A helix-borne aspartate, surrounded mostly by loops, marked the site on this target, a HIT domain-containing protein from Actinomycetes. All structures and binding effects here came from computational prediction, not measurement.

Target: MATEEVKIDTTCVFCDIIAERAPATIVRAWPETIAITPIDPVTPGHVLVIPHTHVTDVAESPEVSARTMARAAELAAEHPAVNIITSRGKPATQSVFHLHLHVVPRVPGDGLLLPWTSRP

Starting 91-residue minibinder: GEFDEIERLLKESGVDSKVAKKILKIIKRVAKGGKLSDKEIESYVKNDFSKADMRLLFKAFKIAKKKGLNPELMKKYEQKFLAVRMKEQQN

In silico complex, binder last:
């Protein structure tokens, strides 16, 4: 069985985290993906789900994105309400150019807005 | 001394001596319960440390925590340096 190649970018902080060259709090690990606590979590249980292979964003490799989403869904199943959010490009507020999916648990009254909740 | 392993790490890495001094200063200050302001941390990351230098700093934090040198405060400042490192990658 052929193994999939893992692309690495030595200038990328998420690649450094995966290689243990920078610290992180690991919530869950899979052979090809990790889930870590973000620096500034917005709700209890907020995690980042990150593929080991370096792809810039959700559009670069749909197959990598699909696998990453499957792992995010496993974590989402642990909560009754979740938003899963990923951003491509600076105008969408992408801050690290290595694909990551935010799993954001939600509760009533948490004050977090979505594009369609910005008006009463 | 308690900082000998970190000093050896920095010497063996071949890092610039000015950078090594700054890393050791940070570790000693945090070990003694000293504070670093957000502006100081930003200045180190933005002006003084390359990406490779940051890896050495993180390794020094890891050694310090393993040796029990104020490990909760080490973890706090390790996280603050990491946050700024992530912010600077965007730029």
């Amino acid at each position: 069985m052929a193994t999939e190649e893992v692309k690495i970018d030595t200038t990328c902080v998420f690649c450094d985290i995966i290689a243990e060259r920078a610290p992180a709090t690991i919530v869950r690990a899979w052979p090809e993906t990790i889930a870590i606590t973000p620096i500034d979590p917005v709700t209890p249980g907020h995690v980042l789900v990150i593929p080991h292979t370096h792809v810039t964003d959700v559009a670069e490799s749909p197959e990598v994105s699909a696998r990453t989403m499957a792992r995010a869904a496993e974590l989402a199943a642990e909560h009754p309400a979740v938003n899963i959010i990923t951003s491509r490009g600076k105008p969408a507020t992408q801050s690290v150019f290595h694909l990551h999916l935010h799993v954001v648990p939600r509760v009533p009254g948490d004050g977090l807005l979505l594009p369609w909740t910005s008006r009463p | 001394g308690e900082f000998d392993e970190i000093e050896r790490l920095l010497k063996e890495s071949g890092v610039d001596s000015k950078v090594a001094k700054k890393i050791l200063k940070i570790i000693k200050r945090v070990a003694k319960g000293g504070k670093l302001s957000d502006k100081e941390i930003e200045s180190y990351v933005k002006n003084d440390f390359s990406k490779a230098d940051m890896r050495l700093l993180f390794k020094a934090f890891k050694i310090a925590k393993k040796k029990g040198l104020n490990p909760e405060l080490m973890k706090k400042y390790e996280q603050k340096f990491l946050a700024v490192r992530m912010k600077e990658q965007q730029n």

The binder presented its fourth helix (Lys51, Arg55, Phe58) and its fifth (Glu78 through Gln90) to the target's Asp16 and the surface around it. Each variant was built on the best design so far and compared with it.

With F58M/E78R installed, the binder was predicted to be far inferior. Phe58 had rested against the target's Ala22 and Pro23, and Glu78 against Pro23, but the variant could not be placed reliably. Aromatic rings pair well with proline, so losing the ring may have hurt, though either swap could have been responsible.

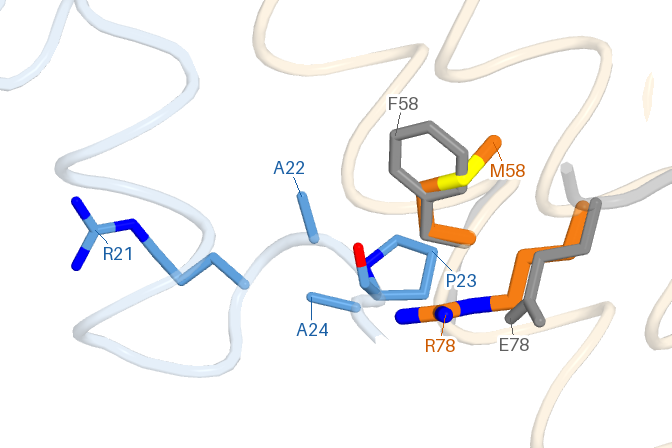
F58M/E78R laid onto the earlier pose near target Ala22 and Pro23, with old side chains gray, new ones orange and target residues blue. These views use one predicted model apiece and draw its polar contacts as dashes; some don't hold up in repeat predictions, and the text doesn't count them.

E78P/M86E seemed to leave predicted affinity far lower, with no dependable binding mode. Met86 had covered the target's Val13, Phe14 and Ile39, an unwelcoming place for a carboxylate. Proline at 78, replacing a contact with target Pro23, could also have disturbed the fifth helix.

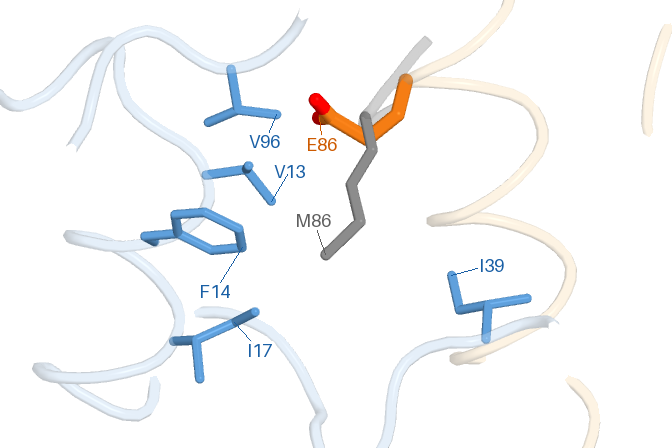
M86E near target Val13, Phe14 and Ile39.

The binder carrying R55D badly underperformed the starting design in predicted binding. Arg55 had formed a salt bridge with the target's Asp16, hydrogen-bonded to the Thr10 backbone and lain against Arg21 despite their like charges. Aspartate is much shorter and would set a negative charge opposite Asp16, which probably explains why no convincing complex emerged.

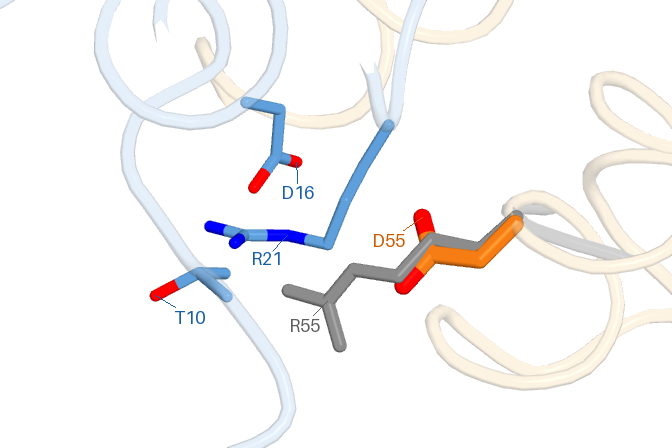
R55D with target Thr10, Asp16 and Arg21.

The complex formed with L82S was likely much looser, and its geometry was uncertain. Leu82 had spanned the target's Pro23 and Ile39. Serine is small and polar, so this lone swap suggested that the space between them needed a substantial hydrophobic side chain.

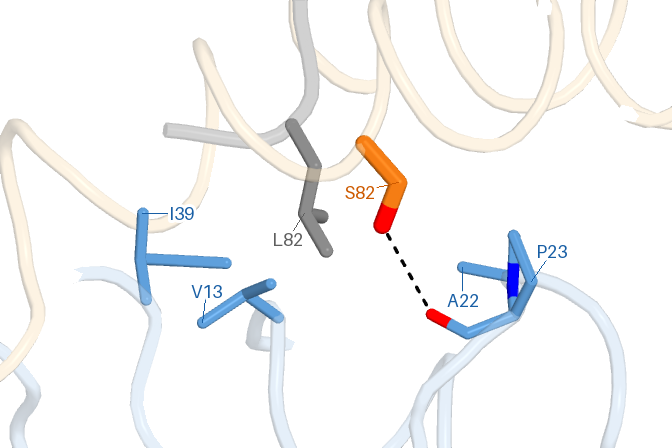
L82S near target Pro23 and Ile39.

After E78S/Q89L, computed affinity was far lower, and the binder had no clear placement. Besides changing the contact with target Pro23, this removed the amide of Gln89, which had touched the target's Cys12 and Val13 and hydrogen-bonded to the Val13 backbone. A leucine side chain cannot make that bond, though its share of the loss was not isolated.

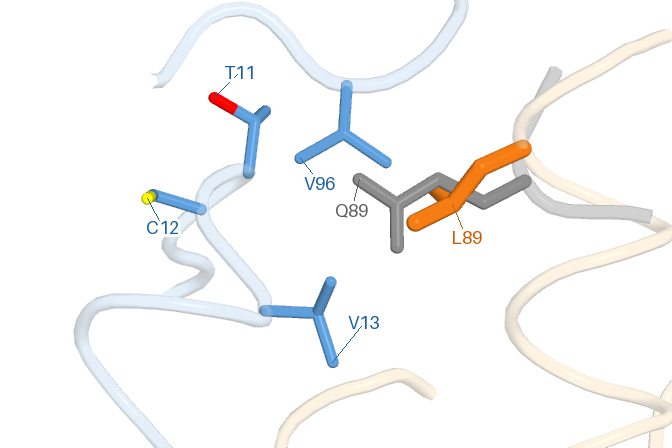
Q89L beside target Thr11, Cys12 and Val13.

With R55W/L82V in place, the binder was modelled as far weaker, without a trustworthy pose. Tryptophan offered no charge for the target's Asp16. Valine kept position 82 hydrophobic, but perhaps lacked leucine's reach toward target Pro23 and Ile39.

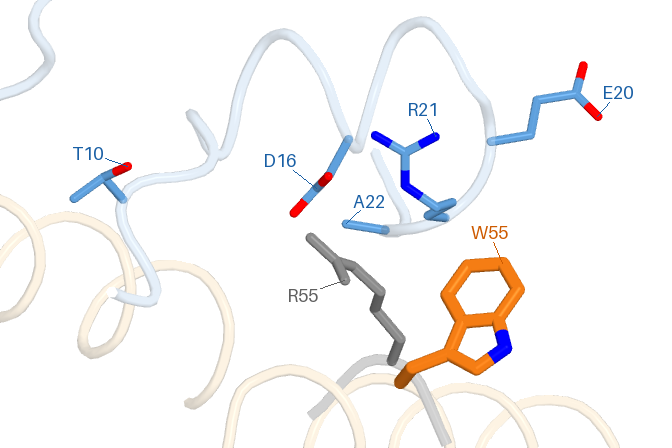
R55W among target Thr10, Asp16, Glu20 and Arg21.

F58L/Q90Y appeared to cut predicted affinity sharply, and no reliable complex was found. Leucine removed the flat ring from the target's Ala22 and Pro23, while tyrosine added bulk where Gln90 had met target Ser95. Either change might have spoiled the fit.

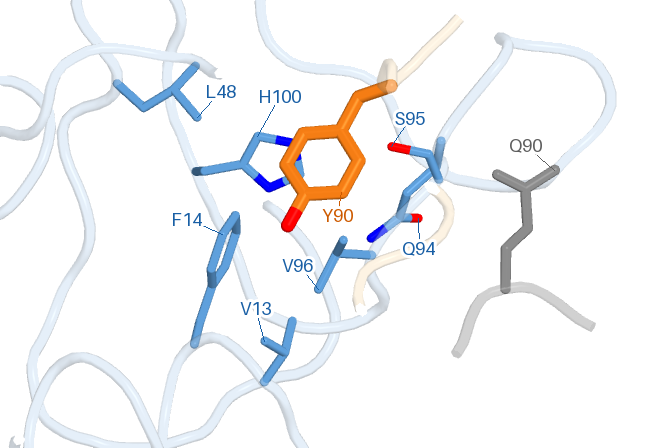
Q90Y laid onto the earlier pose near target Gln94, Ser95 and Val96.

The F58A/E78R variant fell far short of the starting design in computed binding and could not be positioned with confidence. Alanine would leave much of the target's Ala22 and Pro23 uncovered. Because Arg78 came along again, the two effects remained entangled.

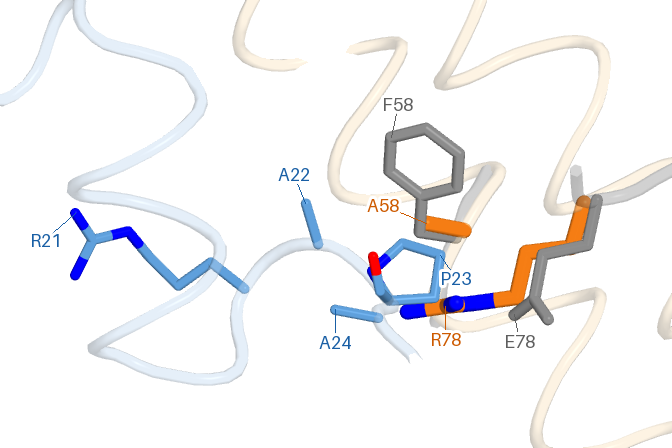
F58A/E78R laid onto the earlier pose near target Arg21, Ala22 and Pro23.

The complex bearing E78Y/R85A was expected to be much looser, with no settled arrangement. Arg85 had formed its own salt bridge to the target's Asp16, touched Val13 and hydrogen-bonded to the Thr11 backbone. Alanine could replace little of that, and tyrosine beside target Pro23 evidently did not compensate.

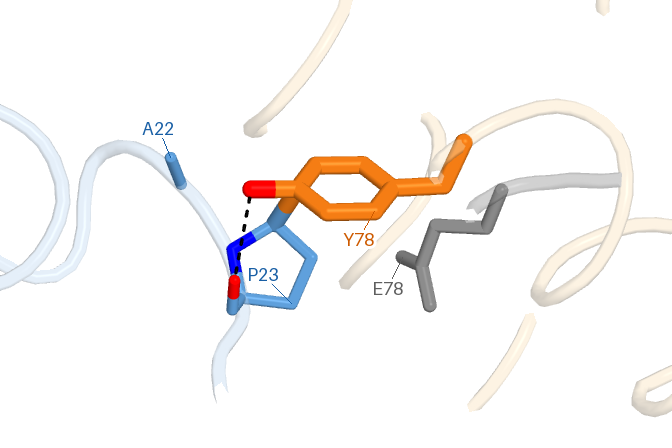
E78Y beside target Ala22 and Pro23.

After K51L, predicted affinity was higher, and this became the best design so far. Lys51 had touched the target's Thr11 and hydrogen-bonded to its backbone. Leucine kept the contact without the bond, while binder Met86 lost touch with target Phe14. Perhaps a less flexible, helix-friendly side chain against threonine's methyl group was worth more than the hydrogen bond.

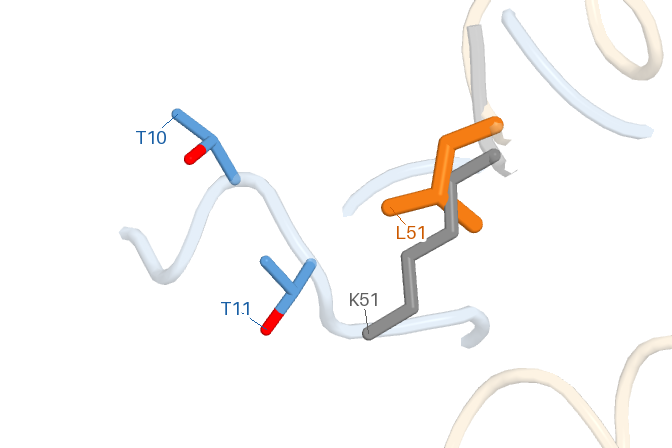
K51L next to target Thr10 and Thr11.

With K75R/R85K added to the Leu51 design, the binder was predicted to be far poorer. Position 75 made no lasting target contact either way. Lys85, however, kept neither arginine's salt bridge to target Asp16 nor its contact with Val13, and binder Met86 regaining target Phe14 did not make up for it. Positive charge alone was apparently insufficient, so arginine's reach and broad guanidinium group probably mattered.

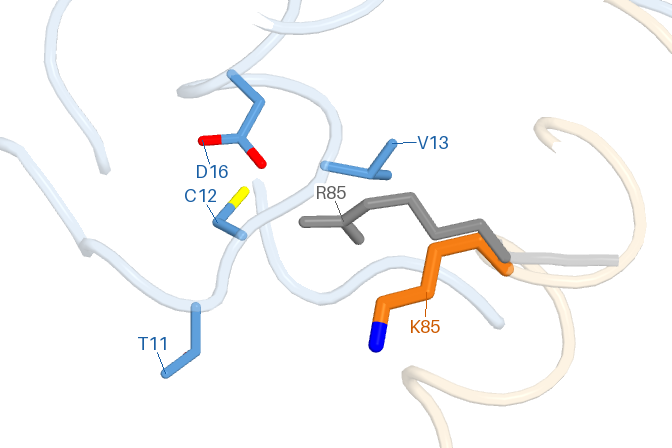
R85K near target Thr11, Val13 and Asp16.

L82V/R85E seemed to leave modelled affinity far lower, and the pose became unreliable. Glutamate put a like charge where Arg85 had paired with the target's Asp16, and valine shortened the side chain bridging target Pro23 and Ile39. Both were plausible causes.

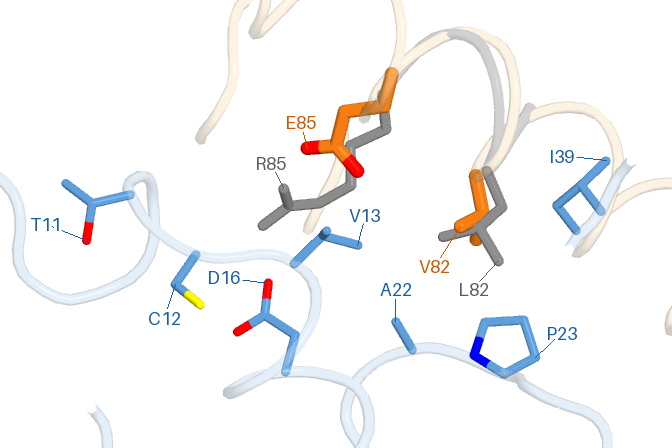
L82V/R85E with target Val13, Asp16, Pro23 and Ile39.

The binder carrying F58L/Q90N trailed the best design so far by a wide margin in predicted binding, with no credible placement. Gln90, which in that design touched target Val96, was shortened, and the ring over target Ala22 and Pro23 was gone. Leu58 had now fared badly with two different partners, casting suspicion on it without isolating it.

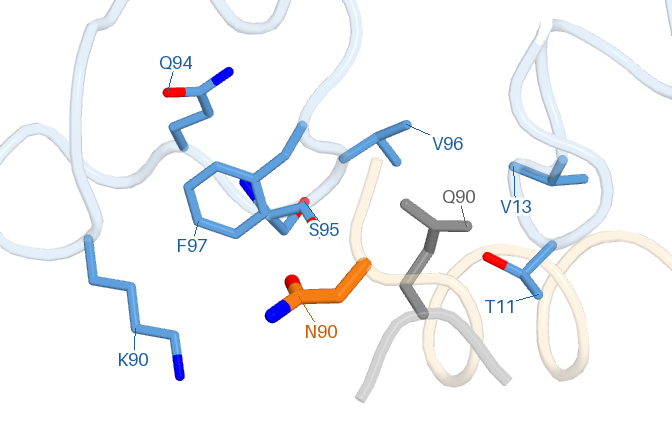
Q90N laid onto the earlier pose near target Ser95 and Val96.

The complex formed with E78A was likely no tighter or looser, and the swap was not kept. Alanine still touched the target's Pro23. Elsewhere, binder Lys62 gained a salt bridge to target Glu20 and binder Met86 lost target Ile39. The carboxylate at 78 thus looked dispensable, although that did not clear the other replacements tried there.

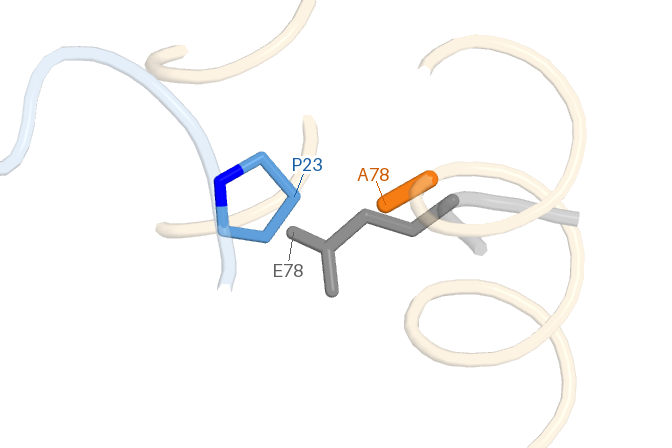
E78A beside target Pro23.

After D4S/V15P, computed affinity was higher, and both swaps were carried forward alongside Leu51. Neither binder position, 4 in the first helix or 15 in a loop, made steady contact with the target before or after. The contacts did not explain this gain, though an effect on the binder's own fold was possible.

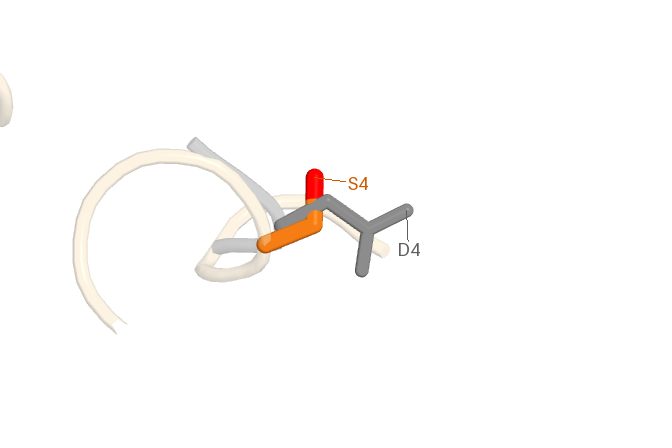
D4S, with no target residue close enough to be drawn.

With F58V/A83M installed, the binder was predicted to be much weaker and lacked a well-defined pose. Valine, which is poorly suited to helices, replaced the ring on the target's Ala22 and Pro23. Methionine may also have crowded target Ile39, which little Ala83 had already reached.

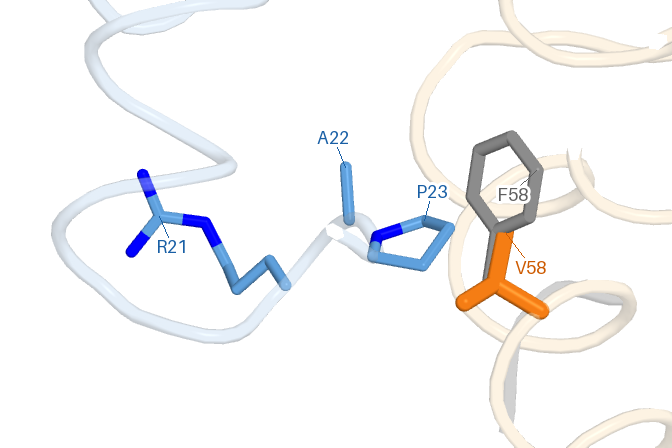
F58V laid onto the earlier pose near target Arg21, Ala22 and Pro23.

E78S/L82F appeared to leave predicted affinity far lower. Phe82 added the target's Ile17 and Ala22 to leucine's Pro23 and Ile39, while Ser78 only grazed Pro23. Binder Lys62 and Gln79 picked up polar contacts with target Glu20 and Thr25, respectively. But Arg85 lost its hold on target Val13 and the Thr11 backbone, and Gln89 left target Cys12. The larger ring may have shifted the helix, gaining contacts in one place at the expense of more useful ones.

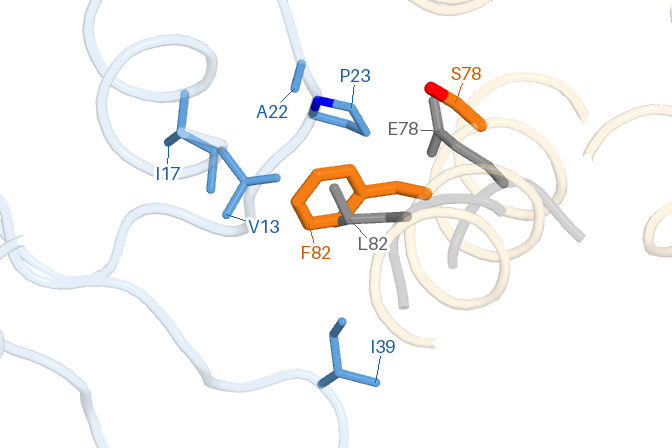
E78S/L82F with target Ile17, Ala22, Pro23 and Ile39.

The Q79F/V84Q variant outperformed the best design so far in predicted binding, and both swaps were kept. Gln79 had only brushed the target's Ile39, whereas Phe79 lay against Pro23 and Ala24. Position 84 had no steady target contact in either form. Arg85 settled against target Asp16, Met86 lost target Ile39, and Gln89 left target Cys12 and moved its backbone hydrogen bond from Val13 to Thr11. The new ring beside proline seemed the likelier source of the gain, but it was never tried alone.

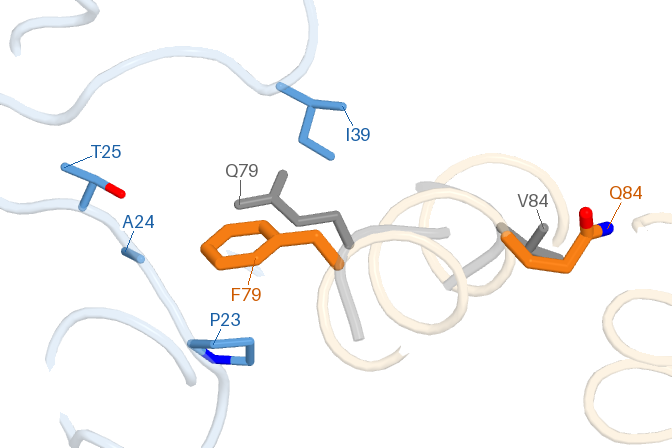
Q79F/V84Q with target Pro23, Ala24, Thr25 and Ile39.

That made D4S/V15P/K51L/Q79F/V84Q the best design overall, with a confidently modelled interface and predicted binding far better than at the start.

Final sequence: GEFSEIERLLKESGPDSKVAKKILKIIKRVAKGGKLSDKEIESYVKNDFSLADMRLLFKAFKIAKKKGLNPELMKKYEFKFLAQRMKEQQN

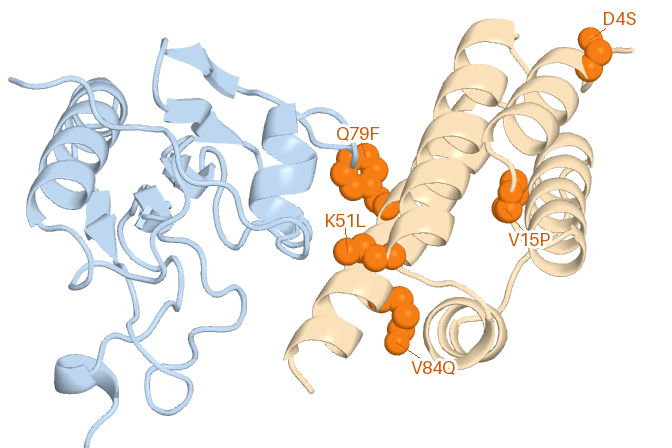
The final complex, with the target pale blue, the binder pale orange and side chains that differ from the start as orange spheres.

For this target, the predictions favored arginines at binder positions 55 and 85, both pairing with target Asp16 and reaching the backbone of Thr10 and Thr11, respectively. They also favored hydrophobic cover around target Pro23, with leucine at 82 bridging to Ile39 and phenylalanines at 58 and 79, though the evidence for those rings came only from paired swaps. Leucine was preferred to lysine at 51, against target Thr11, and position 78 tolerated alanine. Ala83, Met86, Gln89 and Gln90 completed the interface and looked safest left alone, although none was changed singly.

The predictions argued against acidic residues facing target Asp16, lysine as a stand-in for Arg85 and non-aromatic replacements for Phe58. They also disfavored serine at 82 and, less directly, valine or phenylalanine there, where a close fit seemed to matter more than extra contacts.